The target was a DUF2508 domain-containing protein from Paenibacillus.

Target sequence: MDALQWTDRLRQEIYEAHLEWENANRFFDYALGKDQIDYAIYAIITAEKRYDSLLRTAKRACKSWSEWRAVQ

Starting nanobody, numbered sequentially along the chain: EVQLVESGGGVVQPGGSLRLSCAASGFTISSHIMYWYRQAAGIERELIAAINRRGATYYVDSVKGRFTISRDNSENTMYLQMNSLRAEDTGLYYCATISPGGFLGGFGYWGQGTLVTVSS

A model of the two together, with the target as the first chain:
């Protein structure tokens, strides 16, 4: 996998992690009762951790972190 | 410009109470999910309370029954009433919200934090 394909794939995964976070927060808005609220909160926390992991991967893979931030 | 400003922190004895405020500008607080986080020295930031747009609430087990999250939509302000405070509640308290534009800065907008110190 060349560098352009790796960068595009990583960018797509970061975008998907953000969508998962948005979906988890939307689920929290519809949640009724303790079980659904707890589930929604854990989903939000999980999405945050995945995003943080992907950012660490991006920092290791990119020679210019500033360029990555400017694209987003 | 979206801003969140926390206030109401201070030094209090164990068993005491504090009410934290989170004043919002640049958006309507009732149209957003709102969060309280706290961070003790040397520990990762912890989500401790949340309120969704319909008023449903979440509390982490360590604060359940002692802390109450609420909103005053006419003042565009969220509150955290903290009762029966303990030494382990000491930390920097942040309010936060979800914003579509907050992706690069984490998951939304954050305040600067207000310090709560519980000591004898």
């Amino acid at each position: 996998m060349d560098a352009l394909q790796w960068t595009d794939r990583l960018r797509q995964e970061i975008y998907e992690a953000h969508l998962e976070w948005e979906n988890a927060n939307r689920f929290f808005d519809y949640a009724l009762g303790k079980d659904q609220i707890d589930y929604a909160i854990y989903a939000i926390i999980t999405a945050e951790k995945r995003y943080d992991s992907l950012l660490r991967t991006a920092k290791r893979a990119c020679k210019s972190w500033s360029e990555w931030r400017a694209v987003q | 410009e979206v801003q969140l400003v926390e206030s109401g922190g201070g030094v209090v004895q164990p068993g005491g109470s504090l009410r934290l405020s989170c004043a919002a500008s640049g958006f309507t607080i009732s149209s957003h999910i709102m969060y309280w986080y706290r961070q003790a020295a040397g520990i990762e930031r912890e989500l401790i309370a949340a309120i969704n747009r319909r008023g449903a609430t979440y509390y982490v087990d360590s604060v359940k029954g002692r802390f109450t999250i609420s909103r005053d939509n006419s003042e565009n302000t969220m509150y955290l009433q903290m009762n029966s405070l303990r030494a382990e509640d000491t930390g920097l308290y942040y309010c936060a919200t979800i914003s579509p534009g907050g992706f690069l800065g984490g998951f939304g907008y954050w305040g600067q934090g207000t310090l709560v110190t519980v000591s004898s």

All structures and binding outcomes here were computed predictions, and none was measured experimentally.

## Design 1

The predicted verdict on I33L, R53Y, I98Y and F107Y together was detrimental. In the starting binder, Ile33 of CDR1 lay against the target's Asn25, Phe28 and Asp29, and Arg53 of CDR2 formed a salt bridge with that aspartate. In CDR3, Ile98 and Phe107 both leaned on target Trp21. Tyrosine could not have kept the salt bridge, but the variant had no reliable placement from which to read the damage. The starting nanobody remained the incumbent.

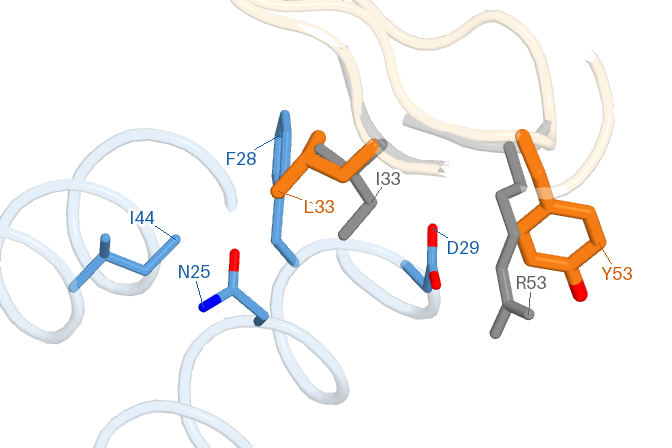
I33L and R53Y, laid onto the earlier pose near target Asn25, Phe28 and Asp29, with old side chains gray, new ones orange and target residues blue. The close-ups each come from a single predicted structure, whose polar contacts are dashed; the text counts only contacts that most of the models share.

## Design 2

R53Y, A56S, I98V and F107I appeared to impair predicted binding and were dropped. They removed the charge facing target Asp29, shrank both CDR3 side chains resting on target Trp21, and added a hydroxyl in CDR2 beside target Phe28 and Ile37. Lost charge pairing and looser packing were plausible causes, though the modelled complex was too uncertain to confirm either.

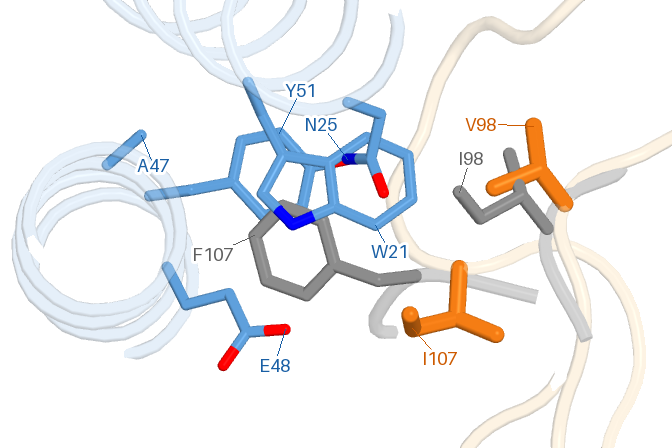
F107I and I98V with target Trp21, Asn25, Glu48 and Tyr51.

## Design 3

G102R and F103G, both in CDR3, made predicted binding little different, so the incumbent stayed. Binder Phe103 had covered the target's Ile14, His18 and Tyr51, whereas glycine only grazed His18. Position 102 found no lasting partner before or after. Binder Leu104 came to rest on target Tyr15, perhaps compensating for the missing ring.

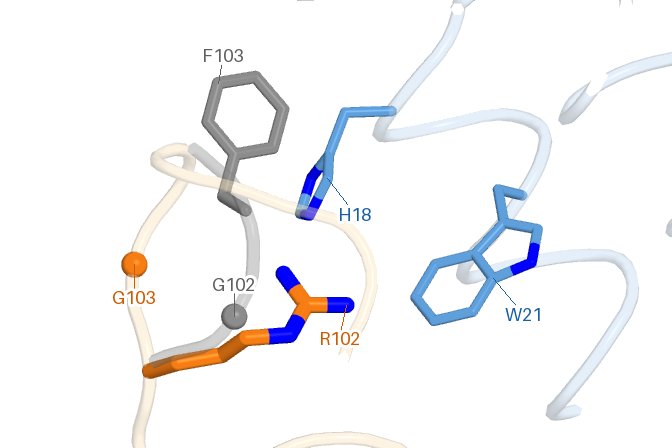
F103G and G102R near target His18 and Trp21, with the old binder laid onto the new pose.

## Design 4

The binder bearing R54P, S99G, G102R and L104P was predicted to hold the target better than the incumbent, and took its place. In CDR2, Arg54 had brushed target Asp29 and Tyr30, and proline brushed only Asp29. In CDR3, position 104 gave up a glancing contact with target Tyr51, while 99 and 102 stayed without steady partners.

Elsewhere, framework Glu44 gained a salt bridge to target Arg56. Contacts at the replaced positions did not explain the improvement. Proline restricts a backbone and glycine frees it, so the loops may have adopted more suitable shapes.

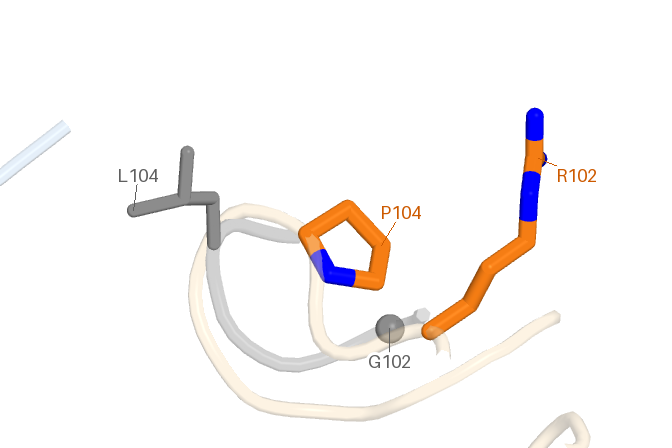
L104P and G102R, with the old binder laid onto the new pose and no target residue close enough to draw.

## Design 5

S31N, P54R, A56S and R102G were computed to be detrimental and were not kept. The binder's restored Arg54 lay on target Tyr30 and hydrogen-bonded to the target backbone at Asp29, Tyr30 and Ala31. Binder position 31, in CDR1, remained disengaged, Ser56 was as peripheral as alanine, and Gly102 skimmed target His18 and Glu22. The added contacts could not account for the decline, which may have come from undoing Pro54 or Arg102.

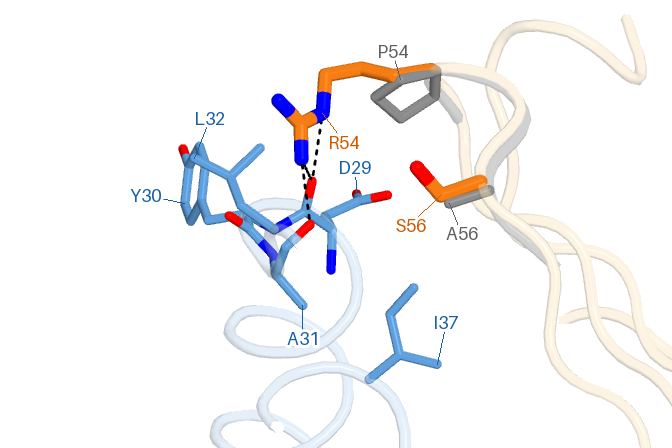
P54R and A56S with target Asp29, Tyr30, Ala31 and Ile37.

## Design 6

F103Y and F107R appeared to have no real effect on modelled binding, and the incumbent stood. Binder Phe103 had no stable contact in this background, and tyrosine only just reached target Tyr51. Arg107 surrendered the packing of Phe107 against target Glu48 and Tyr51, and the bridge from binder Glu44 to target Arg56 also went. Neither interaction therefore seemed essential here.

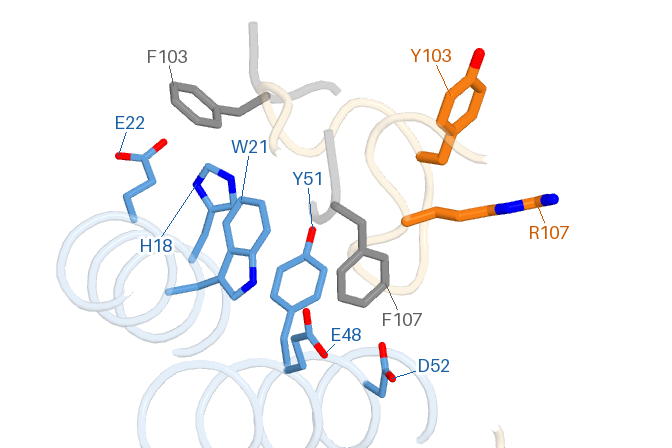
F107R and F103Y with target His18, Trp21, Glu48 and Tyr51.

## Design 7

P54R with F103S made predicted binding weaker, and the pair was discarded. Binder Arg54 again reached target Tyr30 and hydrogen-bonded to the neighbouring backbone, while binder Glu44 lost target Arg56. Position 103 had no steady contact as either residue. As in design 5, giving up Pro54 accompanied a decline, suggesting that its backbone constraint was worth more than arginine's contacts, although neither design isolated it.

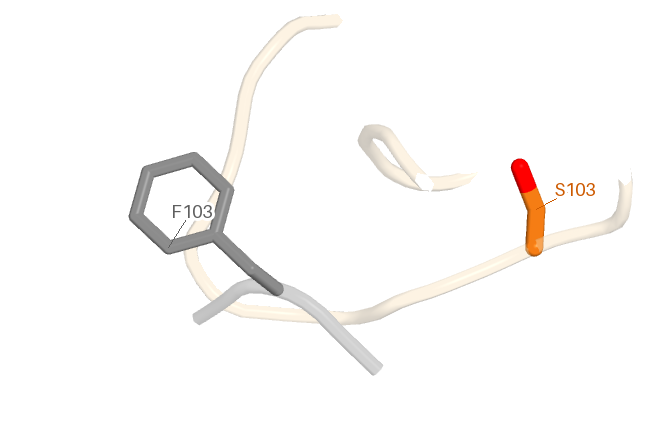
F103S, with the old binder laid onto the new pose and no target residue within drawing distance.

## Design 8

The binder carrying I33H and Y58F was predicted to stick far worse than the incumbent, which was retained. His33 kept isoleucine's neighbours and added hydrogen bonds to target Asn25 and Asp29. In CDR2, Phe58 preserved tyrosine's packing against target Ile37 and Ile41 and also met Tyr42.

Farther away, binder Glu44 lost a salt bridge to target Lys49, and binder Phe107 left target Glu48. The local contacts did not explain so large a fall. Possibly a polar ring was a poor substitute for isoleucine against target Phe28, or the binder's Tyr58 hydroxyl mattered.

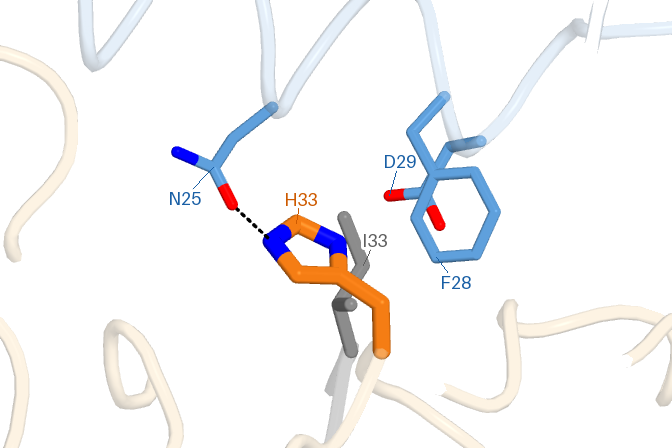
I33H with target Asn25, Phe28 and Asp29.

## Design 9

For Y58F with I98F, the computed verdict was strongly detrimental, and neither was adopted. Binder Tyr58 had rested on target Ile37 and Ile41, and binder Ile98 on target Trp21 and Asn25, but the variant could not be placed with confidence. A phenyl ring may have been too bulky at 98. However, Y58F was shared with design 8 and remained equally suspect.

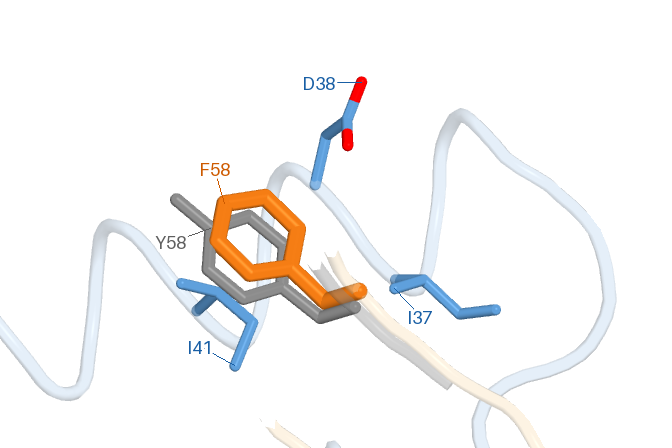
Y58F with target Ile37, Asp38 and Ile41.

## Design 10

Y35S and F103Y appeared to weaken modelled binding and were set aside. In CDR1, Tyr35 had hydrogen-bonded to target Asn25, while the much shorter serine reached nothing consistently. Framework Leu47 also lost its contact with target Ile45, and binder position 103 stayed marginal, its tyrosine grazing target Glu22. Removing the ring at 35 may have left a gap in the interface.

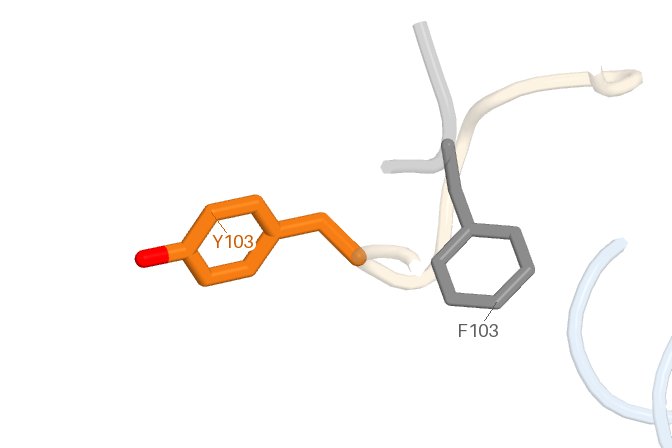
F103Y, with the old binder laid onto the new pose and no target residue near enough to show.

## Design 11

I51V and F103A left predicted binding about the same, so the incumbent was unchanged. In CDR2, valine touched target Phe28 as lightly as isoleucine had, and binder position 103 lacked a steady partner either way. Trimming side chains that buried little against the target apparently cost little.

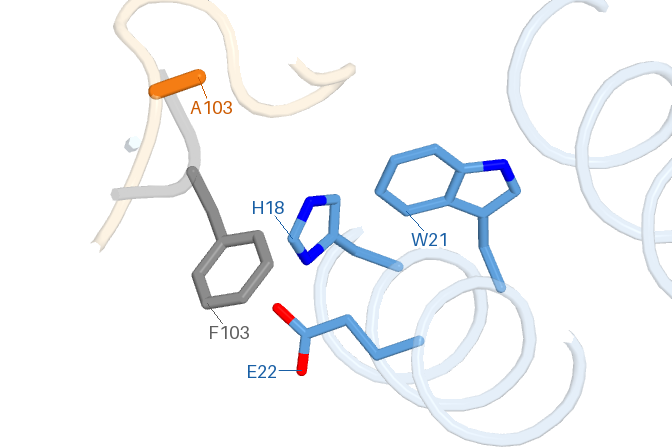
F103A with target His18, Trp21 and Glu22.

## Design 12

The binder bearing R53K and G101R was predicted to stick better and became the incumbent. Lys53 preserved arginine's salt bridge, packing and backbone hydrogen bond with target Asp29. In CDR3, where Gly101 had made no stable contact, arginine stretched across target Ile14, His18 and Tyr51 and hydrogen-bonded to the backbone of Gln72.

Binder Phe103 also settled against target Gln72, while binder Glu44 lost its bridge to target Arg56. Arg101, with a long aliphatic stem for packing and a polar tip, looked the likelier contributor, but the replacements were not tested apart.

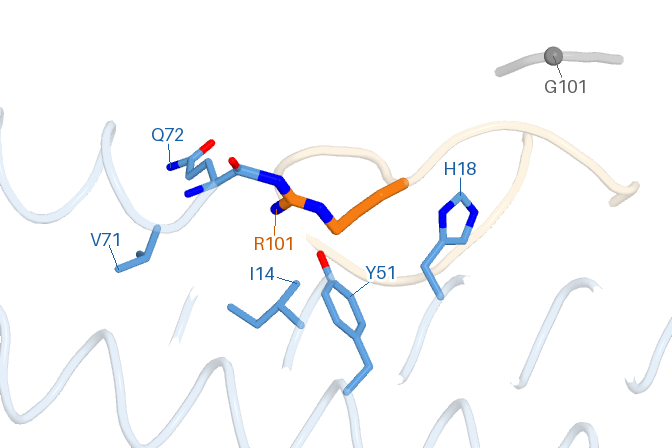
G101R with target Ile14, His18, Tyr51 and Gln72, the old binder laid onto the new pose.

## Design 13

Y35F with F103G was computed to be beneficial, and both were carried forward. Binder position 35 exchanged its hydrogen bond to target Asn25 for packing against target Ile44, a natural partner for a nonpolar ring. Binder Phe103 had been lying on target Trp68 and Gln72, whereas glycine made a backbone hydrogen bond to target Tyr51.

Other CDR3 contacts shifted too. Arg102 now lay against target Tyr15 and His18, hydrogen-bonding to the latter, while Arg101 left target Ile14, Gly105 lost its backbone bond to target Tyr51, and Phe107 left target Glu48. F103G had been part of the neutral design 3, so the gain could have come from Phe35, from glycine in a changed loop, or from both.

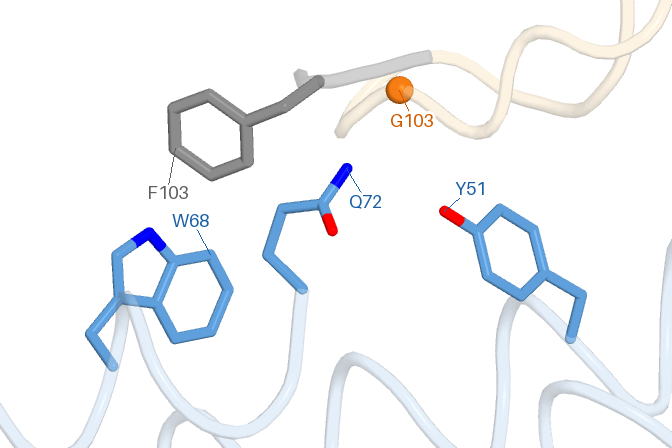
F103G with target Tyr51, Trp68 and Gln72.

## Design 14

A50I and I51F appeared to impair predicted binding severely and were rejected. In CDR2, Ala50 had sat directly against target Phe28, with Ile51 at the fringe of that ring. No dependable complex emerged for the variant. Crowding seemed a reasonable inference, since both replacements added bulk where a methyl group already reached the target.

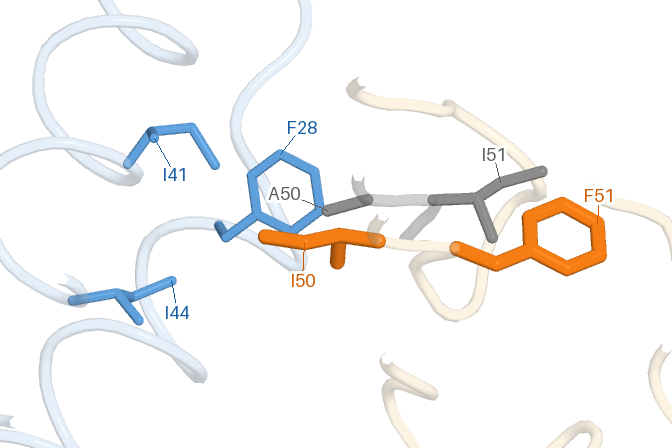
A50I and I51F with target Phe28, Ile41 and Ile44.

## Design 15

A50S and F107W made predicted binding much weaker, leaving the incumbent in place. Binder Ser50 still met target Phe28, but brought a hydroxyl to a nonpolar contact. Binder Trp107 kept phenylalanine's contacts with target Ala17, His18, Trp21 and Tyr51 and added Ala47.

Meanwhile, binder Arg102 lost its hold on target Tyr15 and His18, and binder Glu44 came near the similarly charged target Asp52. The larger indole may have displaced CDR3, or burying the serine may have been costly.

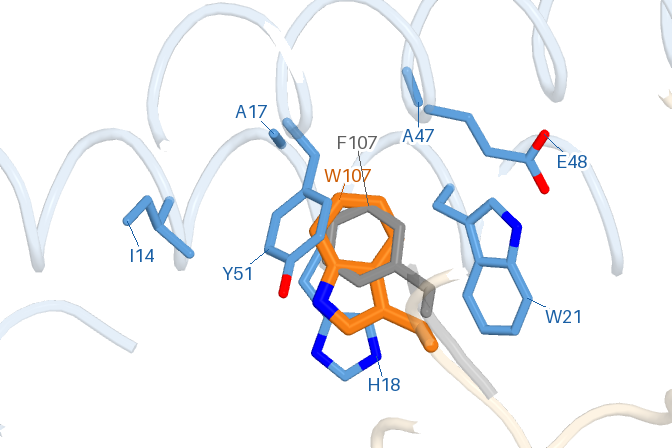
F107W with target Ala17, His18, Trp21, Ala47 and Tyr51.

## Design 16

With I51F, N52I, A56L and G108Y, the binder was expected to stick far worse than the incumbent and was not kept. Its Asn52, in CDR2, had nestled against target Phe28 and Asp29 and hydrogen-bonded to the Phe28 backbone, which an isoleucine side chain could not do. The other replacements enlarged residues lying just beside target Phe28, Ile37 or Trp21. Without a trustworthy pose, loss of that bond could not be distinguished from crowding.

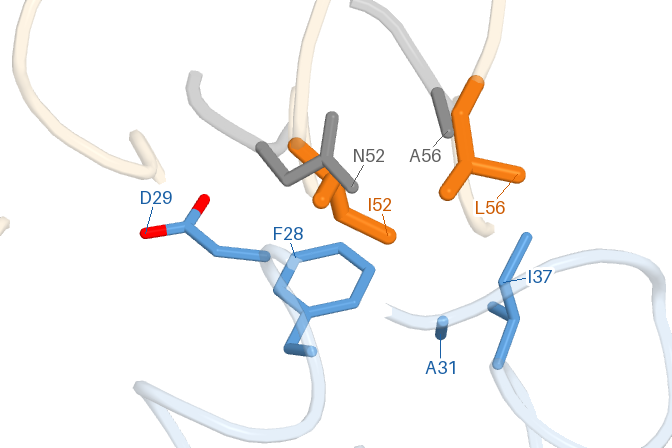
N52I and A56L, laid onto the earlier pose near target Phe28, Asp29, Ala31 and Ile37.

## Design 17

The predicted verdict on I33D, F35R, N52S and P54L was detrimental, and the incumbent stayed. Binder Asp33 kept contact with target Phe28 but placed a negative charge beside target Asp29. The binder also lost the hydrogen bond from position 52 to the Phe28 backbone, and that from its own Lys53 backbone to Asp29. Leu54, like proline, only brushed that aspartate.

Binder Arg35 retained target Ile44 while gaining a hydrogen bond to target Asn25 and a salt bridge to target Glu48, and binder Ala56 closed on target Ile37. These gains were apparently outweighed, most plausibly by the disruption around Asp29.

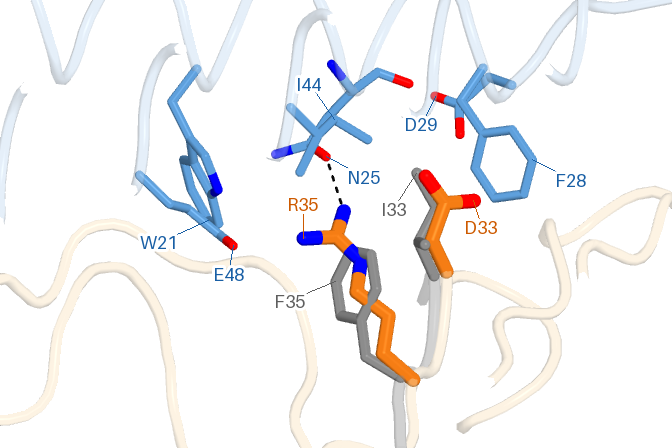
I33D and F35R with target Asn25, Phe28, Asp29, Ile44 and Glu48.

## The best design and what the target favored

Design 13 was the best overall, with a confidently modelled interface and far better predicted binding than the start. It carried Y35F, R53K, R54P, S99G, G101R, G102R, F103G and L104P.

Final sequence: EVQLVESGGGVVQPGGSLRLSCAASGFTISSHIMFWYRQAAGIERELIAAINKPGATYYVDSVKGRFTISRDNSENTMYLQMNSLRAEDTGLYYCATIGPRRGPGGFGYWGQGTLVTVSS

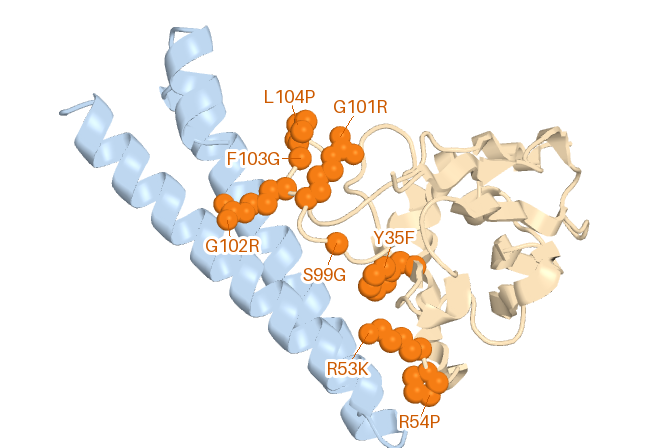
The whole final complex, with the target pale blue, the binder pale orange and side chains differing from the start as orange spheres.

The predictions favored a close fit around target Phe28 and Asp29. On the binder, that meant aliphatic Ile33, small nonpolar Ala50, hydrogen-bonding Asn52 and a positive charge at 53, followed by proline. Across the target's Ile37, Ile41, Ile44 and Ile45, they favored hydrophobic packing from binder Phe35, Leu47 and Tyr58. Alongside, framework Tyr37 hydrogen-bonded to target Glu48, and framework Glu44 paired with target Lys49.

In CDR3, the favored arrangement put Ile98 and Phe107 against target Trp21, Arg102 on target Tyr15 and His18, and the Gly103 backbone on target Tyr51. This loop allowed some latitude, since several residues at 103, and even arginine at 107, appeared in neutral designs.

Because replacements always came in groups, the cautions remained inferences. The predictions disfavored added bulk at binder positions 50 and 51, polar or acidic residues at 33, loss of the ring at 35, larger side chains at 98 or 107, and removal of Asn52, Pro54 or the Tyr58 hydroxyl, even when the variant gained other contacts.